Biochemist: The target is an SGNH domain-containing protein from Streptomyces.

Target sequence: MLVVGDSWARDAASGIAAAFHGKGQVKDASVLACGIRKPINPMPNRHCPDWEREWPALMDKVRPDAVLLSVQWDAAEQQIDPGGKPVTIRDDKARKRFVVNLDRAVRILSRRGTPVYVFGSTFAHVPGSVAVLLSGILLEFSKKYPGVHYLDIYHQLCNDLNQCPKKMSGVPVYGTDVHTSKETKVRLGNWILNSMFHR

Starting minibinder: VKRFFRIMTTRKARKALRSGILVFRLLRRLGLLGRITEKQLEAIIRDVFADVDFPSEEEKRRFVRDFVRALLRE

All structures and binding effects here are predictions from computer-modelled interfaces, not measurements.

What happens with V23Y and V48Y in the binder?

Structural biologist: Predicted binding is weaker, so the starting design remains the baseline. Val23, in the binder's second helix, rests against target Val132 and Leu133, while Val48, in its third helix, grazes target Arg90 and Ser129. The variant cannot be placed reliably. Two bulky rings may crowd the interface, but their effects cannot be separated.

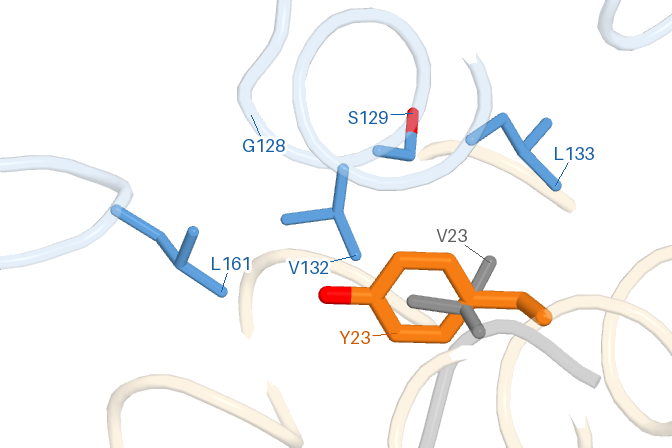
V23Y near target Ser129, Val132 and Leu133, with the old side chain gray, the new one orange and target residues blue. The close-ups each come from a single predicted structure, whose polar contacts are dashed; the description keeps to bonds found in a majority of the models.

Biochemist: How about K15Q with L32I?

Structural biologist: This variant ranks better and becomes the baseline. In helix 2, Lys15 hardly reached target Asp92, whereas Gln15 lies against Asp91 and Asp92 and hydrogen-bonds to the latter's backbone. Binder loop residue 32 meets target Tyr154 either way. Elsewhere, binder Ser19 gains a hydrogen bond to the target's Arg90 backbone. Glutamine's amide plausibly suits this polar patch, though either mutation could contribute.

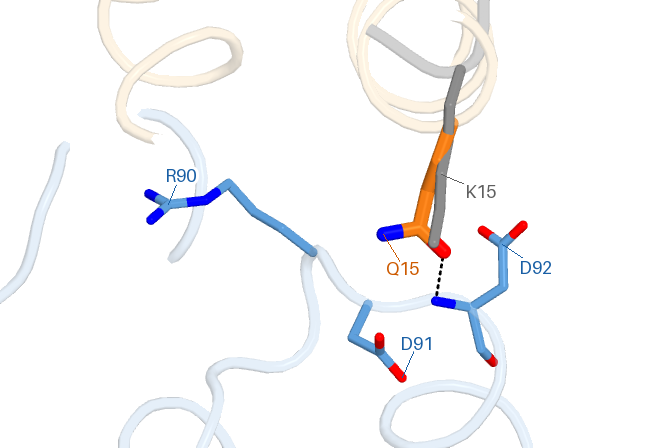
K15Q beside target Arg90, Asp91 and Asp92.

Biochemist: What do S19G and L30G do?

Structural biologist: They decrease predicted affinity. The binder loses Ser19's hydrogen bond and Leu30's packing against target Ser135, Gly136, Leu139 and Tyr150. Glycine has no side chain to replace either, and two glycines may also loosen helix 2.

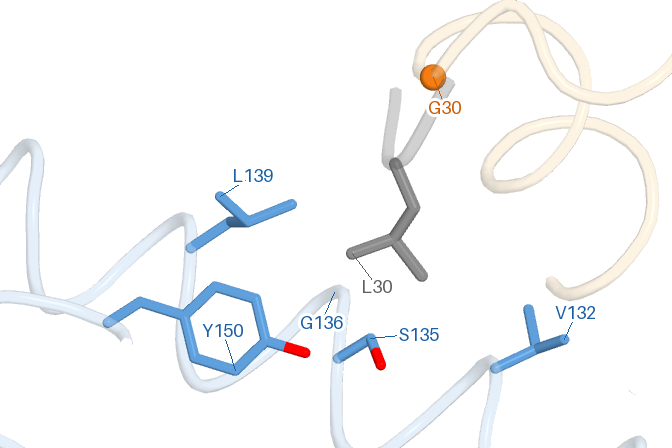
L30G with target Ser135, Gly136, Leu139 and Tyr150.

Biochemist: And L26R together with L30N?

Structural biologist: The pair ranks worse than the baseline. Binder Leu26 covers target Val132, Leu133 and Gly136, continuing the largely nonpolar surface under Leu30, one helical turn away. Charged and polar replacements probably suit that surface poorly, although the variant's position is too uncertain to describe new contacts.

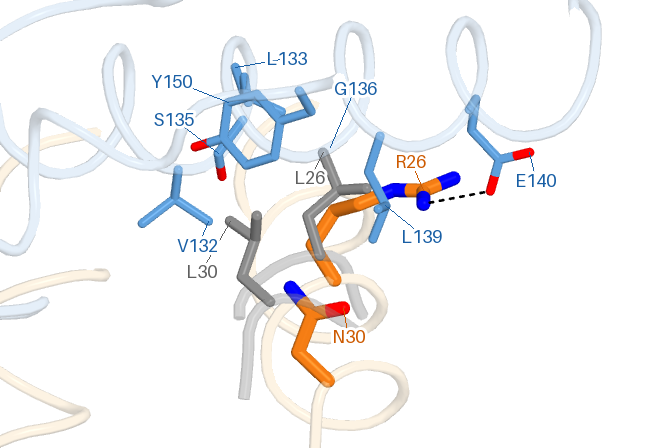
L26R and L30N near target Val132, Leu133, Gly136 and Leu139.

Biochemist: What comes of S19T plus A50Q?

Structural biologist: Predicted binding is much stronger, and both mutations join the baseline. Binder loop residue Ala50 only brushed target Arg90, but the longer, polar Gln50 hydrogen-bonds to it. Thr19 gives up serine's backbone hydrogen bond and sits lightly against target Arg90, Asp92, Arg95 and Leu133. That exchange does not readily explain so large a gain, and neither mutation can take sole credit.

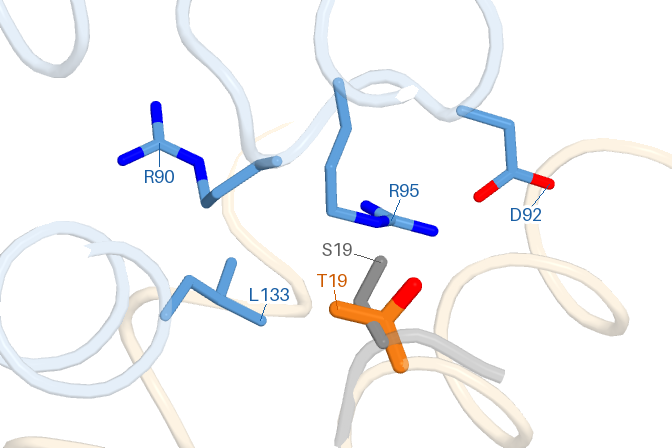
S19T among target Arg90, Asp92, Arg95 and Leu133.

Biochemist: How do D47E and V48Q fare in helix 3?

Structural biologist: Predicted affinity decreases. Binder Asp47 forms a salt bridge with target Arg90 and hydrogen-bonds to Ser129. The longer Glu47 bonds to target Gly128 and Ser129 but loses the bridge, while Gln48 turns a glancing contact into packing against Arg90 and a hydrogen bond to Ser129. The new bonds may not repay the lost charge pairing and the cost of stripping water from polar groups.

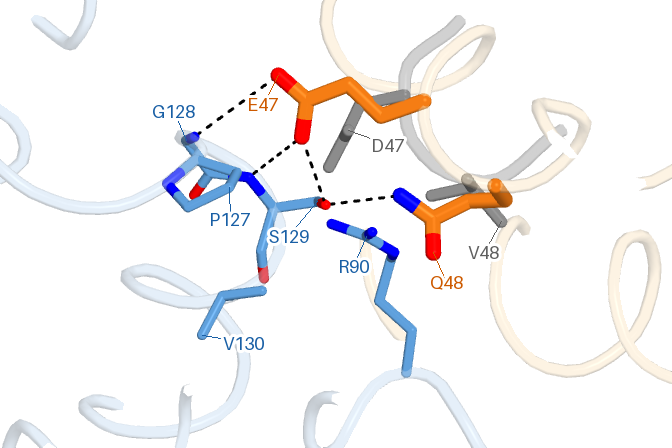
D47E and V48Q with target Arg90, Pro127, Gly128 and Ser129.

Biochemist: What about Q15R and D47F?

Structural biologist: That variant ranks far worse, with no dependable placement on the target. Phenylalanine cannot reproduce binder Asp47's polar bonds to target Arg90 and Ser129, and arginine may not fit against target Asp92 as Gln15 does. Either could be responsible.

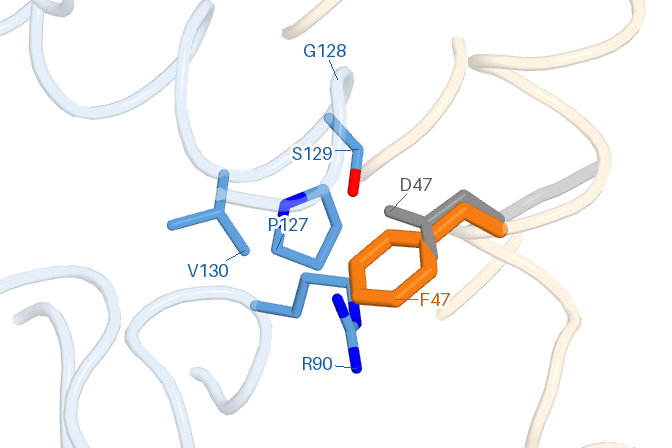
D47F near target Arg90 and Ser129, with the variant laid onto the earlier design's pose.

Biochemist: Suppose helix 3 carries Q40R and I44H.

Structural biologist: Then predicted binding is much weaker. Binder residue 40 only skims the target in either form. Ile44 sits against target Gly128 and Ser129, whereas His44 meets Phe123 and Gly128 and hydrogen-bonds to Asn162. Meanwhile, binder Leu30 loses its packing against target Gly136 and Leu139, suggesting that the new arrangement compromises the fit of helix 2.

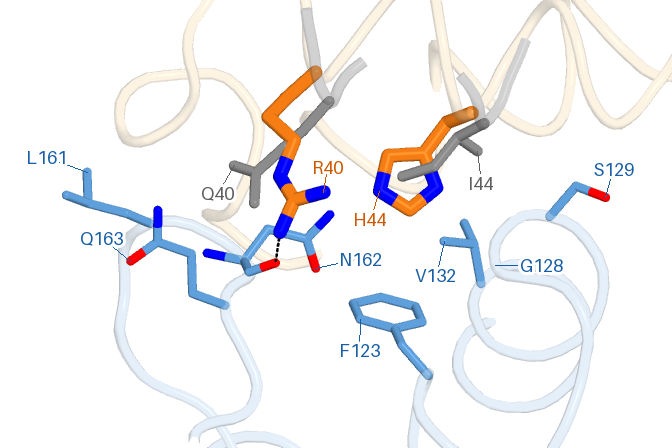
I44H and Q40R near target Phe123, Gly128, Ser129, Asn162 and Gln163.

Biochemist: Where do R18I and R35K leave things?

Structural biologist: They rank worse than the baseline. In helix 2, isoleucine drops Arg18's salt bridge to target Asp92 and finds no lasting contact. In the following loop, Lys35 stays against target His155 but trades arginine's hydrogen bond there for a salt bridge to Asp160. The new charge pair apparently does not offset the losses.

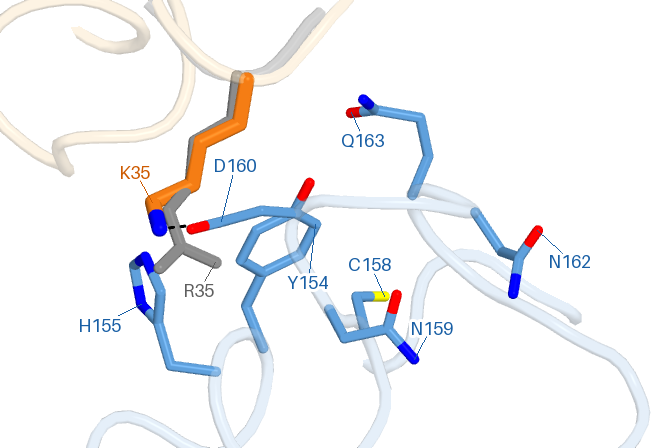
R35K beside target His155 and Asp160.

Biochemist: What is the result for V23I with L26R?

Structural biologist: Predicted affinity decreases sharply. Binder Val23 and Leu26 together cover target Val132, Leu133 and Gly136, and the variant has no trustworthy bound arrangement. Both variants containing Arg26 fare poorly, which hints that charge is unwelcome here, but each carries another mutation.

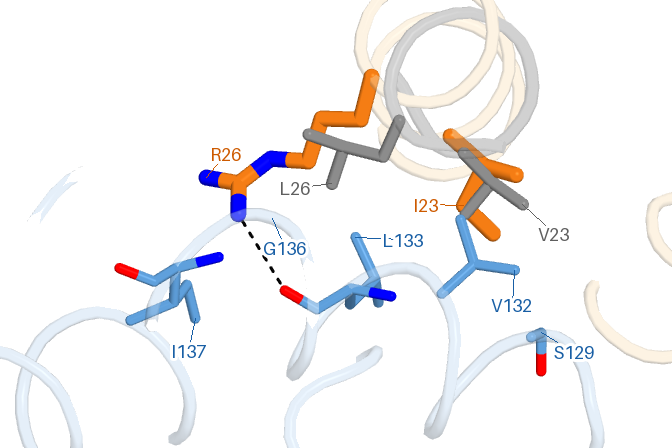
L26R and V23I near target Val132, Leu133 and Gly136.

Biochemist: And Q15K with V23T?

Structural biologist: Binding is predicted to be weaker. Lys15 loses glutamine's contact with target Asp92. Thr23 touches target Ser129 and Val132, where valine touched Val132 and Leu133. Threonine resembles valine in shape but swaps a methyl for a hydroxyl, probably a poorer match for this greasy patch.

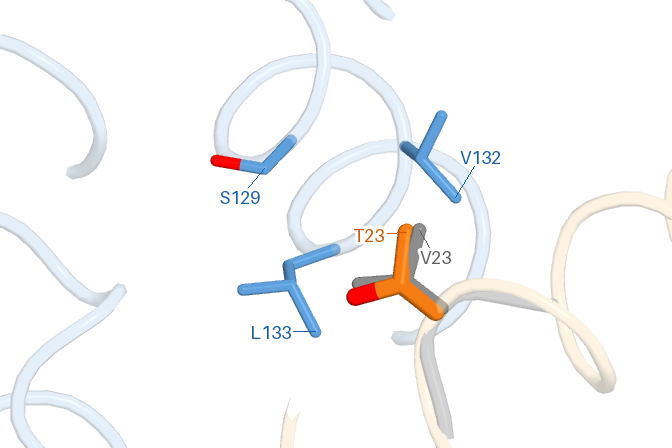
V23T with target Ser129, Val132 and Leu133.

Biochemist: What if Q15K comes with Q50V instead?

Structural biologist: The ranking is about the same, and the baseline stays. Binder residues 15 and 18 both disengage from target Asp92, and Val50 cannot keep glutamine's hydrogen bond to target Arg90. The contacts do not explain why those losses are tolerated. The result does point toward V23T as the likelier problem in the previous variant.

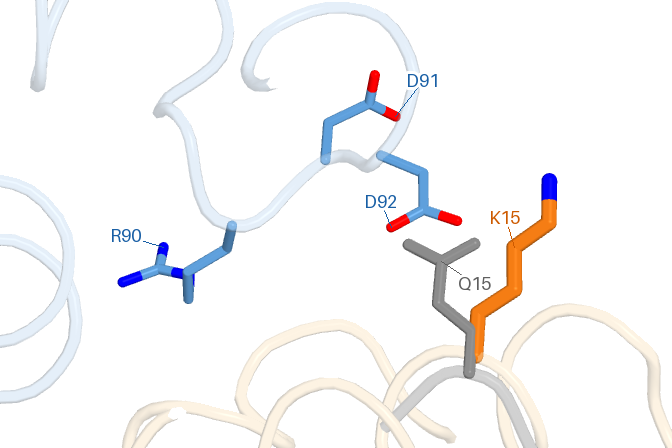
Q15K near target Arg90, Asp91 and Asp92.

Biochemist: How does the binder respond to L30I and G31D?

Structural biologist: Its predicted affinity decreases. Ile30 keeps leucine's contacts with target Val132, Ser135 and Leu139 but misses Gly136. Binder residue 31 only grazes target His155, before and after. Isoleucine's earlier branch may fit less snugly, or the loop just past helix 2 may need glycine's flexibility.

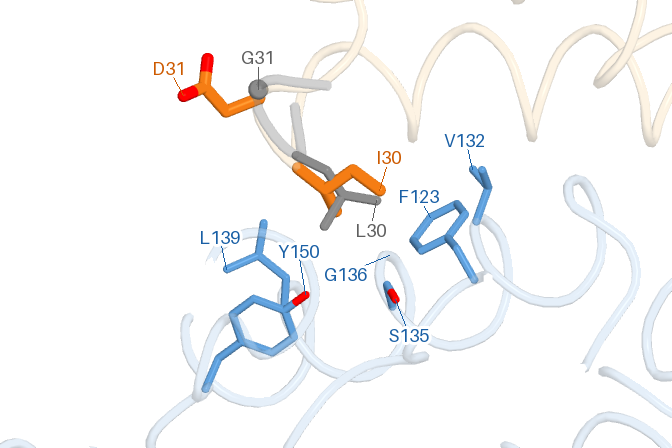
L30I and G31D with target Val132, Ser135, Gly136 and Leu139.

Biochemist: What follows from L22W and I44R?

Structural biologist: A far worse ranking. Binder Leu22 leans on target Leu133, and Ile44 lies against target Gly128 and Ser129. Both replacements are larger, and arginine adds charge, so they may obstruct close approach. The modelled complex is too uncertain to confirm that.

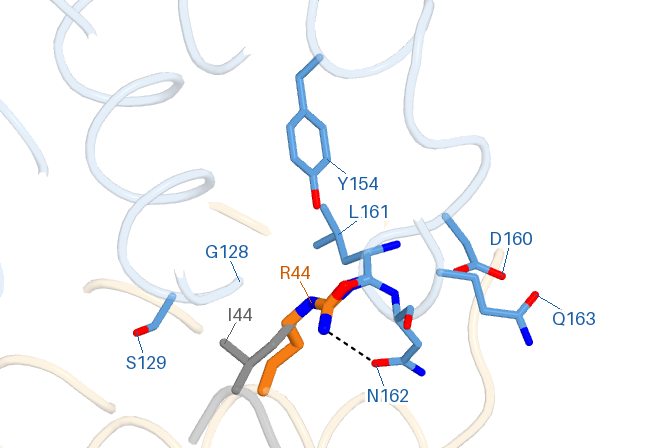
I44R near target Gly128, Ser129, Asp160 and Asn162.

Biochemist: How about L26Y and I36L?

Structural biologist: Predicted affinity increases, making this the new baseline. Tyr26 keeps leucine's contacts with target Leu133 and Gly136 and extends to Ile137 and Glu140. Its ring can cover nonpolar surface while its hydroxyl tolerates a polar edge. Binder loop residue 36 has no persistent target contact in either form, so tyrosine is the likelier contributor, though the pair does not isolate it.

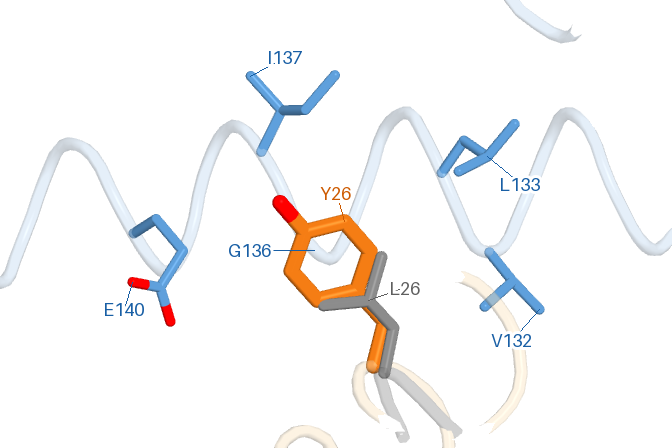
L26Y beside target Leu133, Gly136, Ile137 and Glu140.

Biochemist: What happens with R18K and L27K in helix 2?

Structural biologist: Predicted binding becomes much weaker. Lys18 keeps the positive charge but not the salt bridge to target Asp92, and binder Gln15 also lets go of target Asp91 and Asp92. Lys27 still touches target Val132, as leucine did, but brings a charge near a hydrophobic side chain. Both changes could be costly.

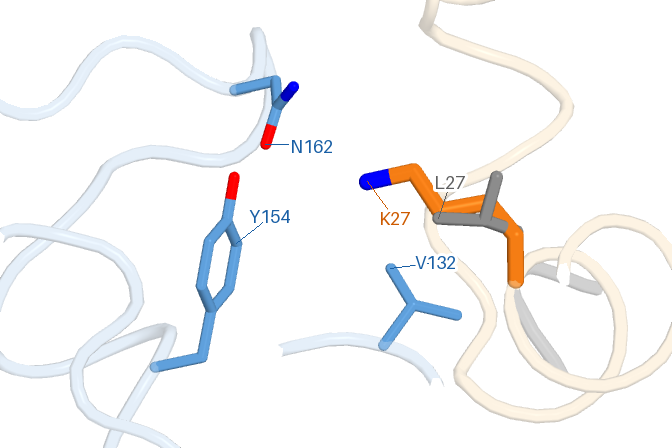
L27K with target Val132, Tyr154 and Asn162.

Biochemist: And I45M with E59A?

Structural biologist: Predicted affinity is essentially unchanged, so neither is kept. These positions, in binder helices 3 and 4, make no sustained contact with the target before or after. Binder Gln15 slips away from target Asp91 without evident cost.

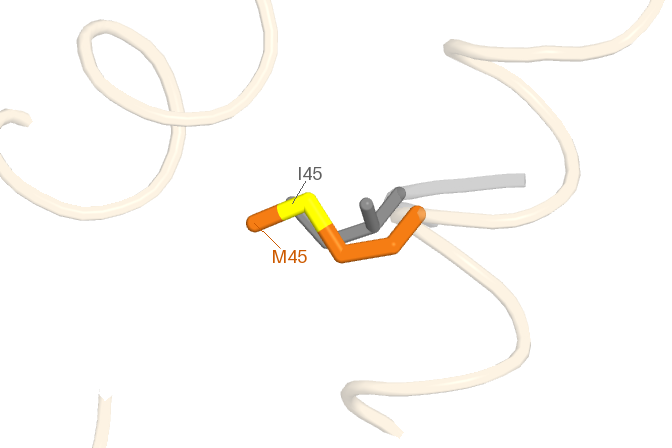
I45M, with no target residue close enough to draw.

Biochemist: What do K2R and K39E do?

Structural biologist: The variant ranks about level with the baseline, which stays in place. Old and new side chains alike, in binder helices 1 and 3, lack stable target contacts. That probably explains why even a charge reversal matters little.

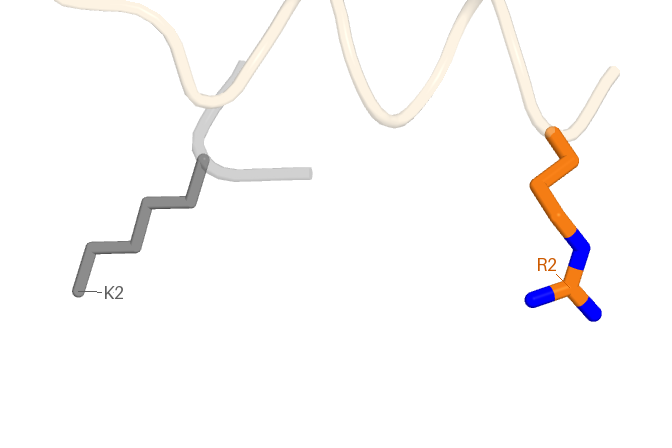
K2R, with the old binder laid onto the new pose and no target residue close enough to draw.

Biochemist: Which design is best overall?

Structural biologist: The one carrying K15Q, S19T, L26Y, L32I, I36L and A50Q. It ranks far better than the start, and its interface is confidently predicted.

Final sequence: VKRFFRIMTTRKARQALRTGILVFRYLRRLGILGRLTEKQLEAIIRDVFQDVDFPSEEEKRRFVRDFVRALLRE

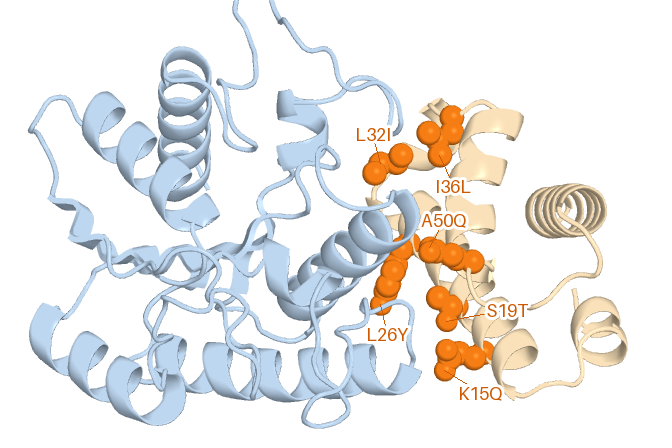
The final complex, with the target pale blue, the binder pale orange and side chains that differ from the start as orange spheres.

Biochemist: So what does this target want from a binder?

Structural biologist: The predictions favor a hydrophobic face on binder helix 2, made of Leu22, Val23, Tyr26, Leu27 and Leu30, against the target helix running through Val132 to Glu140. Position 23 appears to suit a small nonpolar side chain, 26 has room for an aromatic ring, and 30 does best with leucine. Alongside, binder Ile32 meets target Tyr154, and Ile44 and the short, acidic Asp47 meet target Ser129.

Around that face, they favor polar partners: binder Gln15 and Arg18 at target Asp92, Thr19 and Gln50 hydrogen-bonding to target Arg90, and Arg29 pairing with target Glu140. Some of these contacts appear dispensable, and because mutations came in pairs, individual preferences remain inferences.

The predictions argue against charged or small polar residues on the hydrophobic face, glycine within helix 2, extra bulk at 22, 23 or 44, and replacing Arg18 or Asp47, even with a side chain of the same charge.